# Substitutions in a nanobody directed at a MarR family regulator

The target was a MarR family winged helix-turn-helix transcriptional regulator from Butyricicoccus.

Target sequence: MNDCGLHADDLGYLIKQISDKMRANADAVFRKHGLTYSQVHVLSFVQACGGSATQKEIEIYLDVSHPTIVGLVSRLEKSGFVTSHVDENNRRNKIVCVTKKAQQTRESLEIERQKTERRLEQALGQQEREQLMHLLSRLSQIL

Starting nanobody: EVQLVESGGGVVQPGGSLRLSCVASRIIVTGYFMAWYRQTPGNQRDWLATIVSGGRINYADSVKGRFTVSRDNAKNTVYLQMNSLRPEDTALYYCRDFRSNYWGQGTLVTVSS

Modelled complex:
């Protein structure tokens, strides 16, 4: 059996397998735009904040180290996806702003995200998708 | 069970006002990363405003000056005060908590004569 069945009745194993497959698919899409998964997360957060956020806010959101955020922001800036400047009202704050390039890329990535969601809904149907989302939310809260 | 519940939607005339509430249950709304969005049929959800750690608030240009976000940490509630409403503000309004990545069910706002 190709799937083996070694962990077939283990929710944790199945969730991990699905997550790994979705991550690999997302990474392939992101690569076409010159972005890593982590860089897309930074961009998505800053855009959800209205196009700007402080580096500290991004650090807290991603729950990663300061050097990690500095590196991510630096690479995004070199690639033209963000700009940054010091907050004149609080010099410890570095403000990160998305560019037009980032906004255009977000539109392309959203189209790909919607295609993926439609495939999942097609495979499960709308009622089963809603049930699955509810169940996954419950598991997320207890772990 | 974590839930975000929007309320306060309704029918209002152009130029009117509404106050929306987003109440979190079972989890403290820290107020670190909460946002309001709206959606019309067939379109993507549009970002309206975000309140982040320390209370800093950013607004979309389309609502700046007309909409105000506030927070009541004691009630675990984030509010959206909407003034000078226009027909194009008709939409289903959602709040979002970035940490849980959960959306509420939305509350409908209709602005019509």
């Amino acid at each position: 059996m190709n799937d083996c069945g070694l962990h077939a009745d283990d929710l944790g194993y199945l969730i991990k397998q699905i997550s790994d497959k979705m991550r690999a698919n997302a990474d392939a899409v992101f690569r076409k735009h010159g972005l890593t998964y982590s860089q897309v997360h930074v961009l998505s957060f800053v855009q959800a904040c209205g196009g700007s956020a402080t580096q500290k806010e991004i650090e807290i959101y991603l729950d990663v180290s300061h050097p990690t955020i500095v590196g991510l922001v630096s690479r995004l800036e070199k690639s033209g996806f963000v700009t940054s400047h010091v907050d004149e009202n609080n010099r410890r704050n570095k403000i990160v702003c998305v560019t037009k390039k980032a906004q255009q890329t977000r539109e392309s990535l959203e189209i790909e995200r919607q295609k993926t969601e439609r495939r999942l809904e097609q495979a499960l149907g709308q009622q089963e998708r809603e049930q699955l989302m509810h169940l996954l939310s419950r598991l997320s809260q207890i772990l | 069970e974590v839930q975000l519940v929007e309320s306060g939607g309704g029918v209002v005339q152009p130029g009117g006002s509404l106050r929306l509430s987003c109440v979190a249950s079972r989890i403290i709304v820290t107020g670190y990363f909460m946002a309001w969005y709206r959606q019309t049929p067939g379109n993507q959800r549009d970002w309206l405003a975000t309140i982040v750690s320390g209370g800093r608030i950013n607004y979309a240009d389309s609502v700046k000056g007309r909409f105000t976000v506030s927070r009541d940490n004691a009630k675990n509630t984030v509010y959206l005060q909407m003034n000078s409403l226009r027909p194009e503000d008709t939409a289903l309004y959602y709040c979002r908590d970035f940490r849980s990545n959960y959306w509420g069910q939305g509350t409908l706002v209709t602005v019509s004569s």

All structures and binding effects described here were computed, and none were measured. Residues are numbered sequentially along each chain, without an antibody numbering scheme.

The site centered on the target's helical residues F45, A48, C49, E57, I60 and Y61, with G50 in a loop and S52, A53 and T54 in a strand. Helical H134 and Q141 lay later in the chain.

In the starting nanobody, F33 of CDR1 and F98 of CDR3 both rested against target F45 and Y61. In CDR2, V52 touched target E57, R56 formed a salt bridge with it, and T50 and N58 hydrogen-bonded to the target backbone. Framework W47 lay across target A48, C49 and G50.

## R56Y and N58L

Substituting R56Y and N58L in CDR2 was predicted to be neutral. The nanobody took a different pose, with Y56 against target I60 and L58 against F45, C49 and E57. This packing may have offset the lost salt bridge and hydrogen bonds. The starting design was retained.

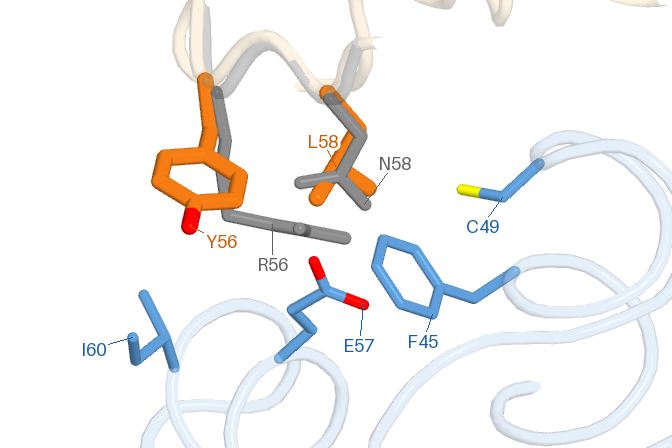
R56Y and N58L near target F45, C49, E57 and I60, with the old binder overlaid on the new pose (old side chains gray, new orange, target blue). In every panel, a dashed line is a polar contact in that particular model; only those that persist from model to model count as bonds in the text.

## F98K and R99Y

With F98K and R99Y in CDR3, computed binding went down, and no reliable pose emerged. F98 had covered target F45, A48 and Y61, whereas R99 only grazed I60. Lysine's charge may suit that nonpolar patch poorly, although neither substitution was tested alone.

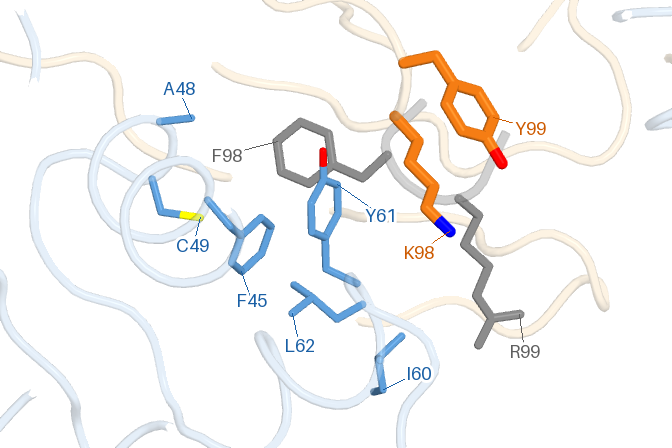
F98K and R99Y near target F45, A48, C49, I60, Y61 and L62.

## N58D

N58D was predicted to be deleterious. The hydrogen bonds from N58 to the backbone of target C49 and S52 gave way to an uncertain pose. Since leucine had been tolerated alongside R56Y, the likelier problem was a negative charge near backbone carbonyls and target E57.

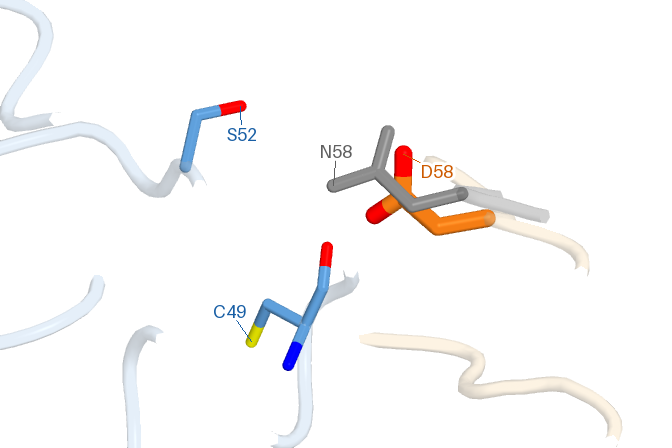
N58D beside target C49 and S52.

## R56L

The R56L variant was expected to be a weaker binder and could not be placed confidently. Leucine cannot reproduce the salt bridge to target E57, which probably mattered, although the Y56/L58 variant had managed without it in another pose.

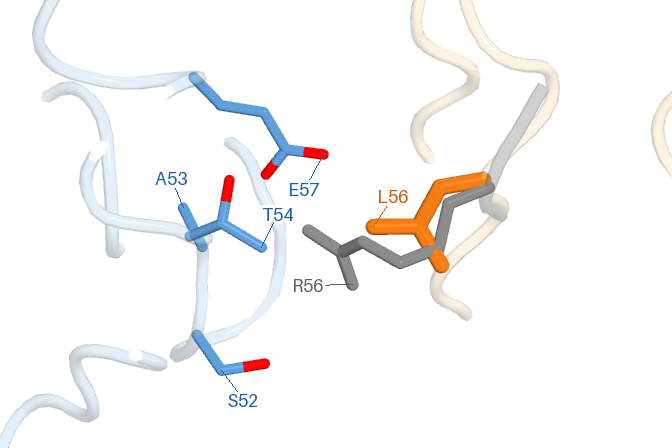
R56L, overlaid on the earlier pose, near target S52, A53, T54 and E57.

## N58K and F98M

Combining N58K with F98M made the modelled interaction stronger. K58 kept the backbone hydrogen bonds to target C49 and S52 and added a further bond to S52. M98 gave up A48 but still lay against F45 and Y61, and its backbone hydrogen-bonded to Y61, which binder R99 now touched too. Either substitution could have supplied the gain, and both entered the best design so far.

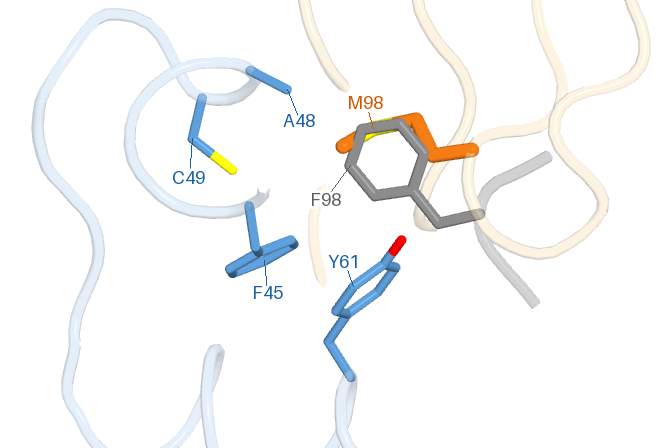
F98M among target F45, A48, C49 and Y61.

## F33L

Predicted affinity decreased with F33L in CDR1. Phenylalanine had spanned target F45, I60 and Y61, while leucine, in a different pose, reached only Y61. Its size or shape presumably fitted this broad patch less well.

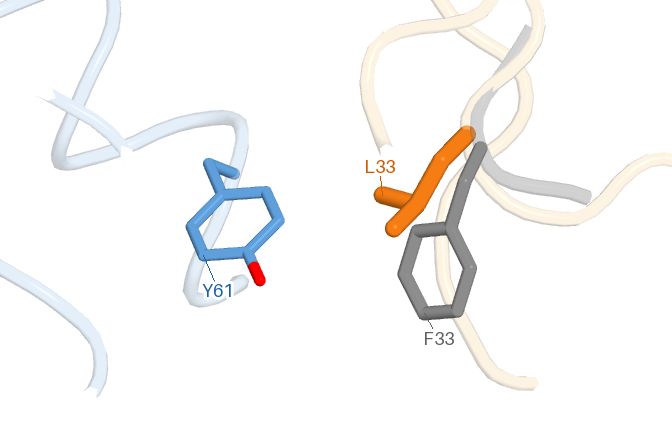
F33L beside target Y61, with the old binder overlaid on the new pose.

## R26Q and K58F

R26Q in CDR1 together with K58F left computed binding about level, and neither was kept. Binder position 26 lost a marginal contact with target Q141. F58 still touched C49 but lacked lysine's hydrogen bonds, while binder R56 gained packing against E57. Those bonds therefore appeared dispensable in this combination.

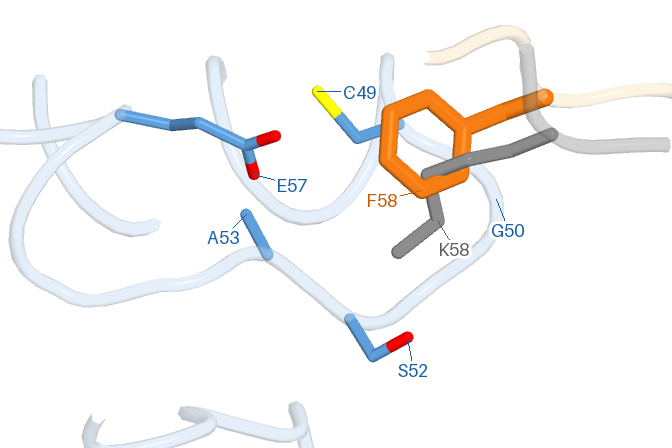
K58F near target C49, G50, S52, A53 and E57.

## T50M and R96V

The pairing of T50M in CDR2 and R96V in CDR3 was predicted to be deleterious, with no dependable pose. T50 had hydrogen-bonded to the backbone of target A48, a residue R96 only brushed. Methionine lacks the hydroxyl and needs more room, but its effect could not be separated from valine's.

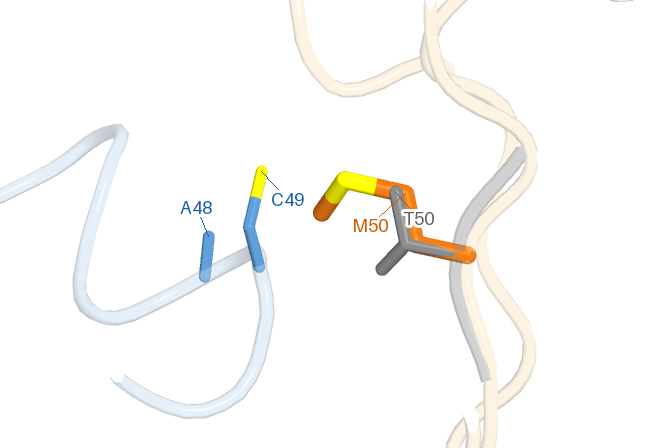
T50M, overlaid on the earlier pose, beside target A48 and C49.

## R26W and R96K

With R26W and R96K, predicted affinity decreased sharply and the pose became uncertain. The arginines had made only glancing contacts, with target Q141 and A48 respectively, so the contacts did not explain so large a loss.

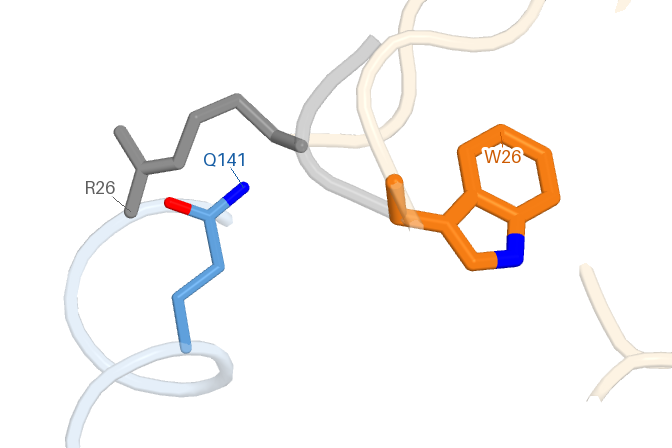
R26W, overlaid on the earlier pose, near target Q141.

## V52F

V52F in CDR2 was predicted to be beneficial. Valine had touched only target E57, whereas phenylalanine also reached F45, C49 and A53, apparently filling unused space. Binder W47 and T50 lost their hydrogen bonds to the A48 backbone, but framework Y37 formed one, and V2 gained contact with target Q141. This variant became the best design so far.

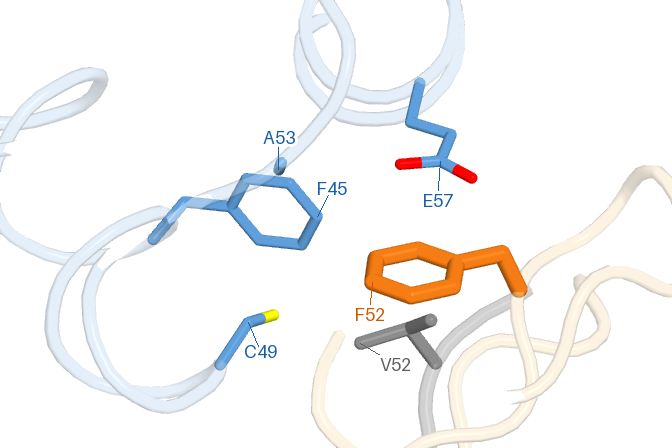
V52F among target F45, C49, A53 and E57.

## F33I

Predicted affinity hardly changed with F33I. Isoleucine held target F45 and Y61 but lost I60, while binder M98 lost F45 and V2 lost Q141. An aromatic ring thus seemed optional, at least with F52 present. F33 was retained.

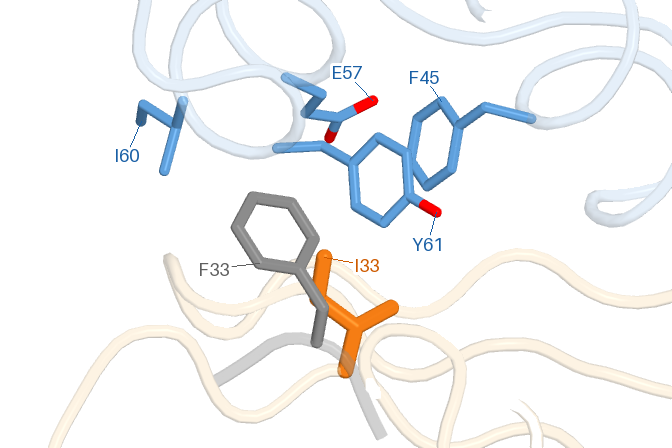
F33I near target F45, E57, I60 and Y61.

## T50H and R56H

Introducing T50H and R56H weakened the modelled interaction. Both histidines hydrogen-bonded to target E57, replacing the salt bridge, and H50 kept threonine's contact with C49. However, the pose shifted, separating binder F33 from F45, F52 from A53 and V2 from Q141. The new bonds may not have repaid these losses.

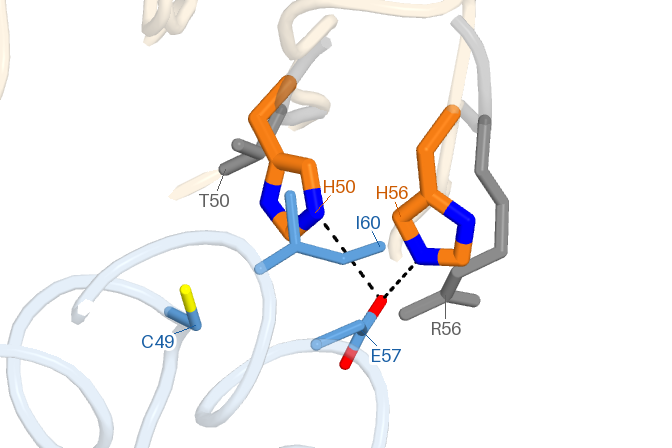
T50H and R56H near target C49, E57 and I60, with the old binder overlaid on the new pose.

## F33M and R56T

Computed binding went down steeply with F33M and R56T. M33 kept target I60 and Y61 but lost F45, and T56 made no lasting contact. In the shifted pose, binder K58 took over the E57 salt bridge but lost its backbone bond to C49, and F52 left C49 and A53. Loosening two neighboring contact points at once may explain the drop.

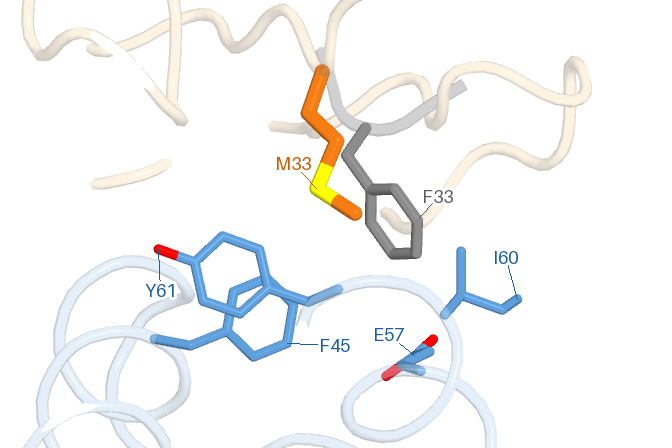
F33M near target F45, E57, I60 and Y61.

## F33Y and R96Q

F33Y with R96Q was predicted to be neutral, and neither was carried forward. Y33 preserved the ring's packing and added a hydrogen bond to the backbone of target E57, while binder R99 bonded to the backbone of I60. Q96 made no stable contact, and V2 lost target Q141. The added bonds brought no evident net advantage.

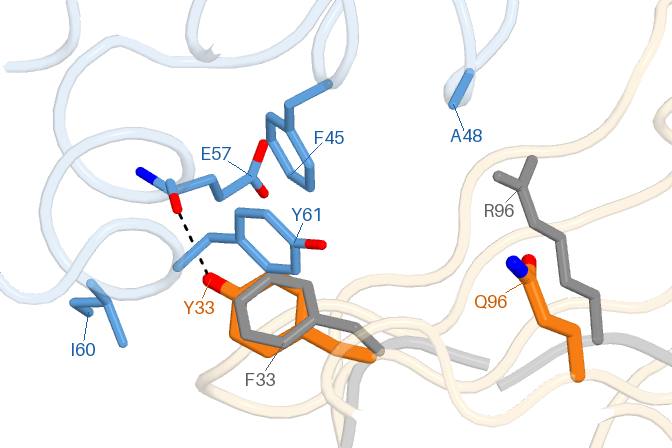
F33Y and R96Q near target F45, A48, E57, I60 and Y61.

## Y32D and R56H

The variant carrying Y32D in CDR1 and R56H was expected to be a stronger binder. H56 replaced the salt bridge with a hydrogen bond and packing against target E57. Binder W47 gained contact with A48, K58 with C49 and F52 with I60, although F52 lost C49 and A53, and F33 lost F45.

Position 32 had no consistent target contact before or after, so any contribution was presumably indirect. The contrast with the earlier histidine pair cast suspicion on T50H, but R56H was never tested alone. Y32D and R56H both entered the best design so far.

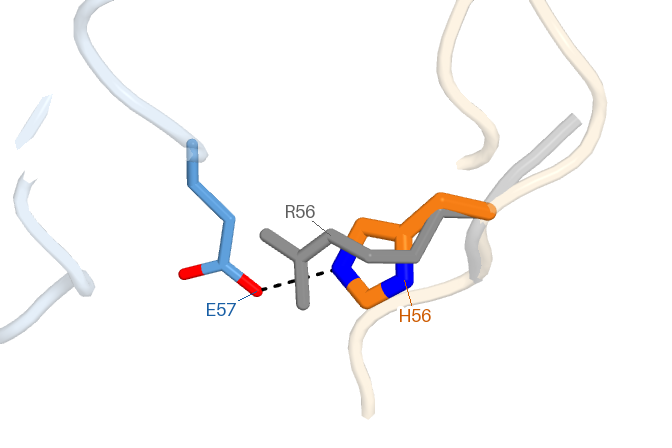
R56H beside target E57, with the old binder overlaid on the new pose.

## F33W

The modelled interaction got weaker with F33W. Phenylalanine had rested on target I60 and Y61, whereas tryptophan lay against S44, F45, A48 and Y61 and hydrogen-bonded to Y61. These contacts came in a different pose, suggesting that the larger ring did not fit the previous arrangement.

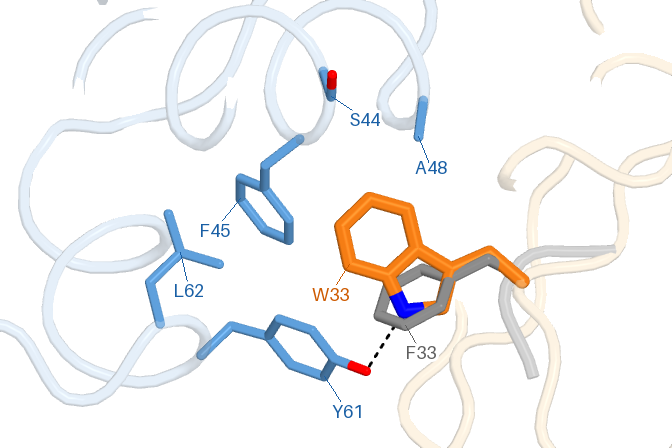
F33W near target S44, F45, A48, Y61 and L62, with the old binder overlaid on the new pose.

## The final design and what the target favors

The best design overall carried Y32D, V52F, R56H, N58K and F98M. It was expected to be a much stronger binder than the starting nanobody, with moderate confidence in its modelled interface.

Final sequence: EVQLVESGGGVVQPGGSLRLSCVASRIIVTGDFMAWYRQTPGNQRDWLATIFSGGHIKYADSVKGRFTVSRDNAKNTVYLQMNSLRPEDTALYYCRDMRSNYWGQGTLVTVSS

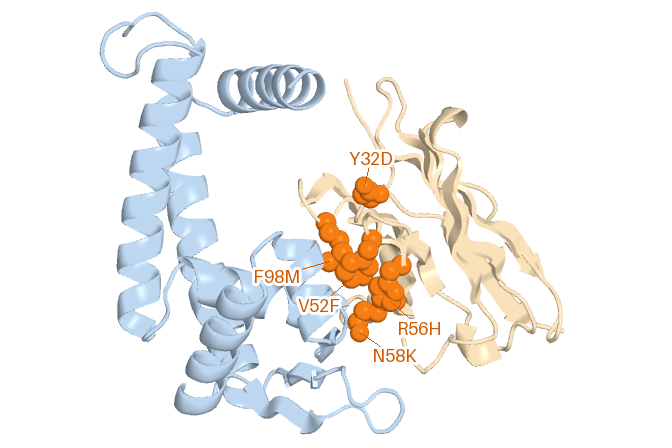
The final complex, with the target pale blue, the binder pale orange and the side chains that differ from the start as orange spheres.

The predictions favored nonpolar coverage of target F45, C49, I60 and Y61, shared among binder F33, F52 and M98. Phenylalanine at 52 was the only gain traced to a single substitution. Position 33 suited phenylalanine and tolerated isoleucine or, alongside R96Q, tyrosine.

Around target E57, they favored hydrogen-bond donors and positive charge: H56 bonded to it, and K58 formed a salt bridge while also bonding to the S52 backbone. Framework W47 covered target A48 to G50, Y37 bonded to the A48 backbone and R99 to that of Y61, and E1 reached H134.

The predictions argued against aspartate at binder position 58, leucine at 56, and leucine or tryptophan at 33. Bulkier residues at 50, lysine at 98, threonine at 56 and the R26W/R96K pair also warranted caution, although that evidence came only from combined substitutions.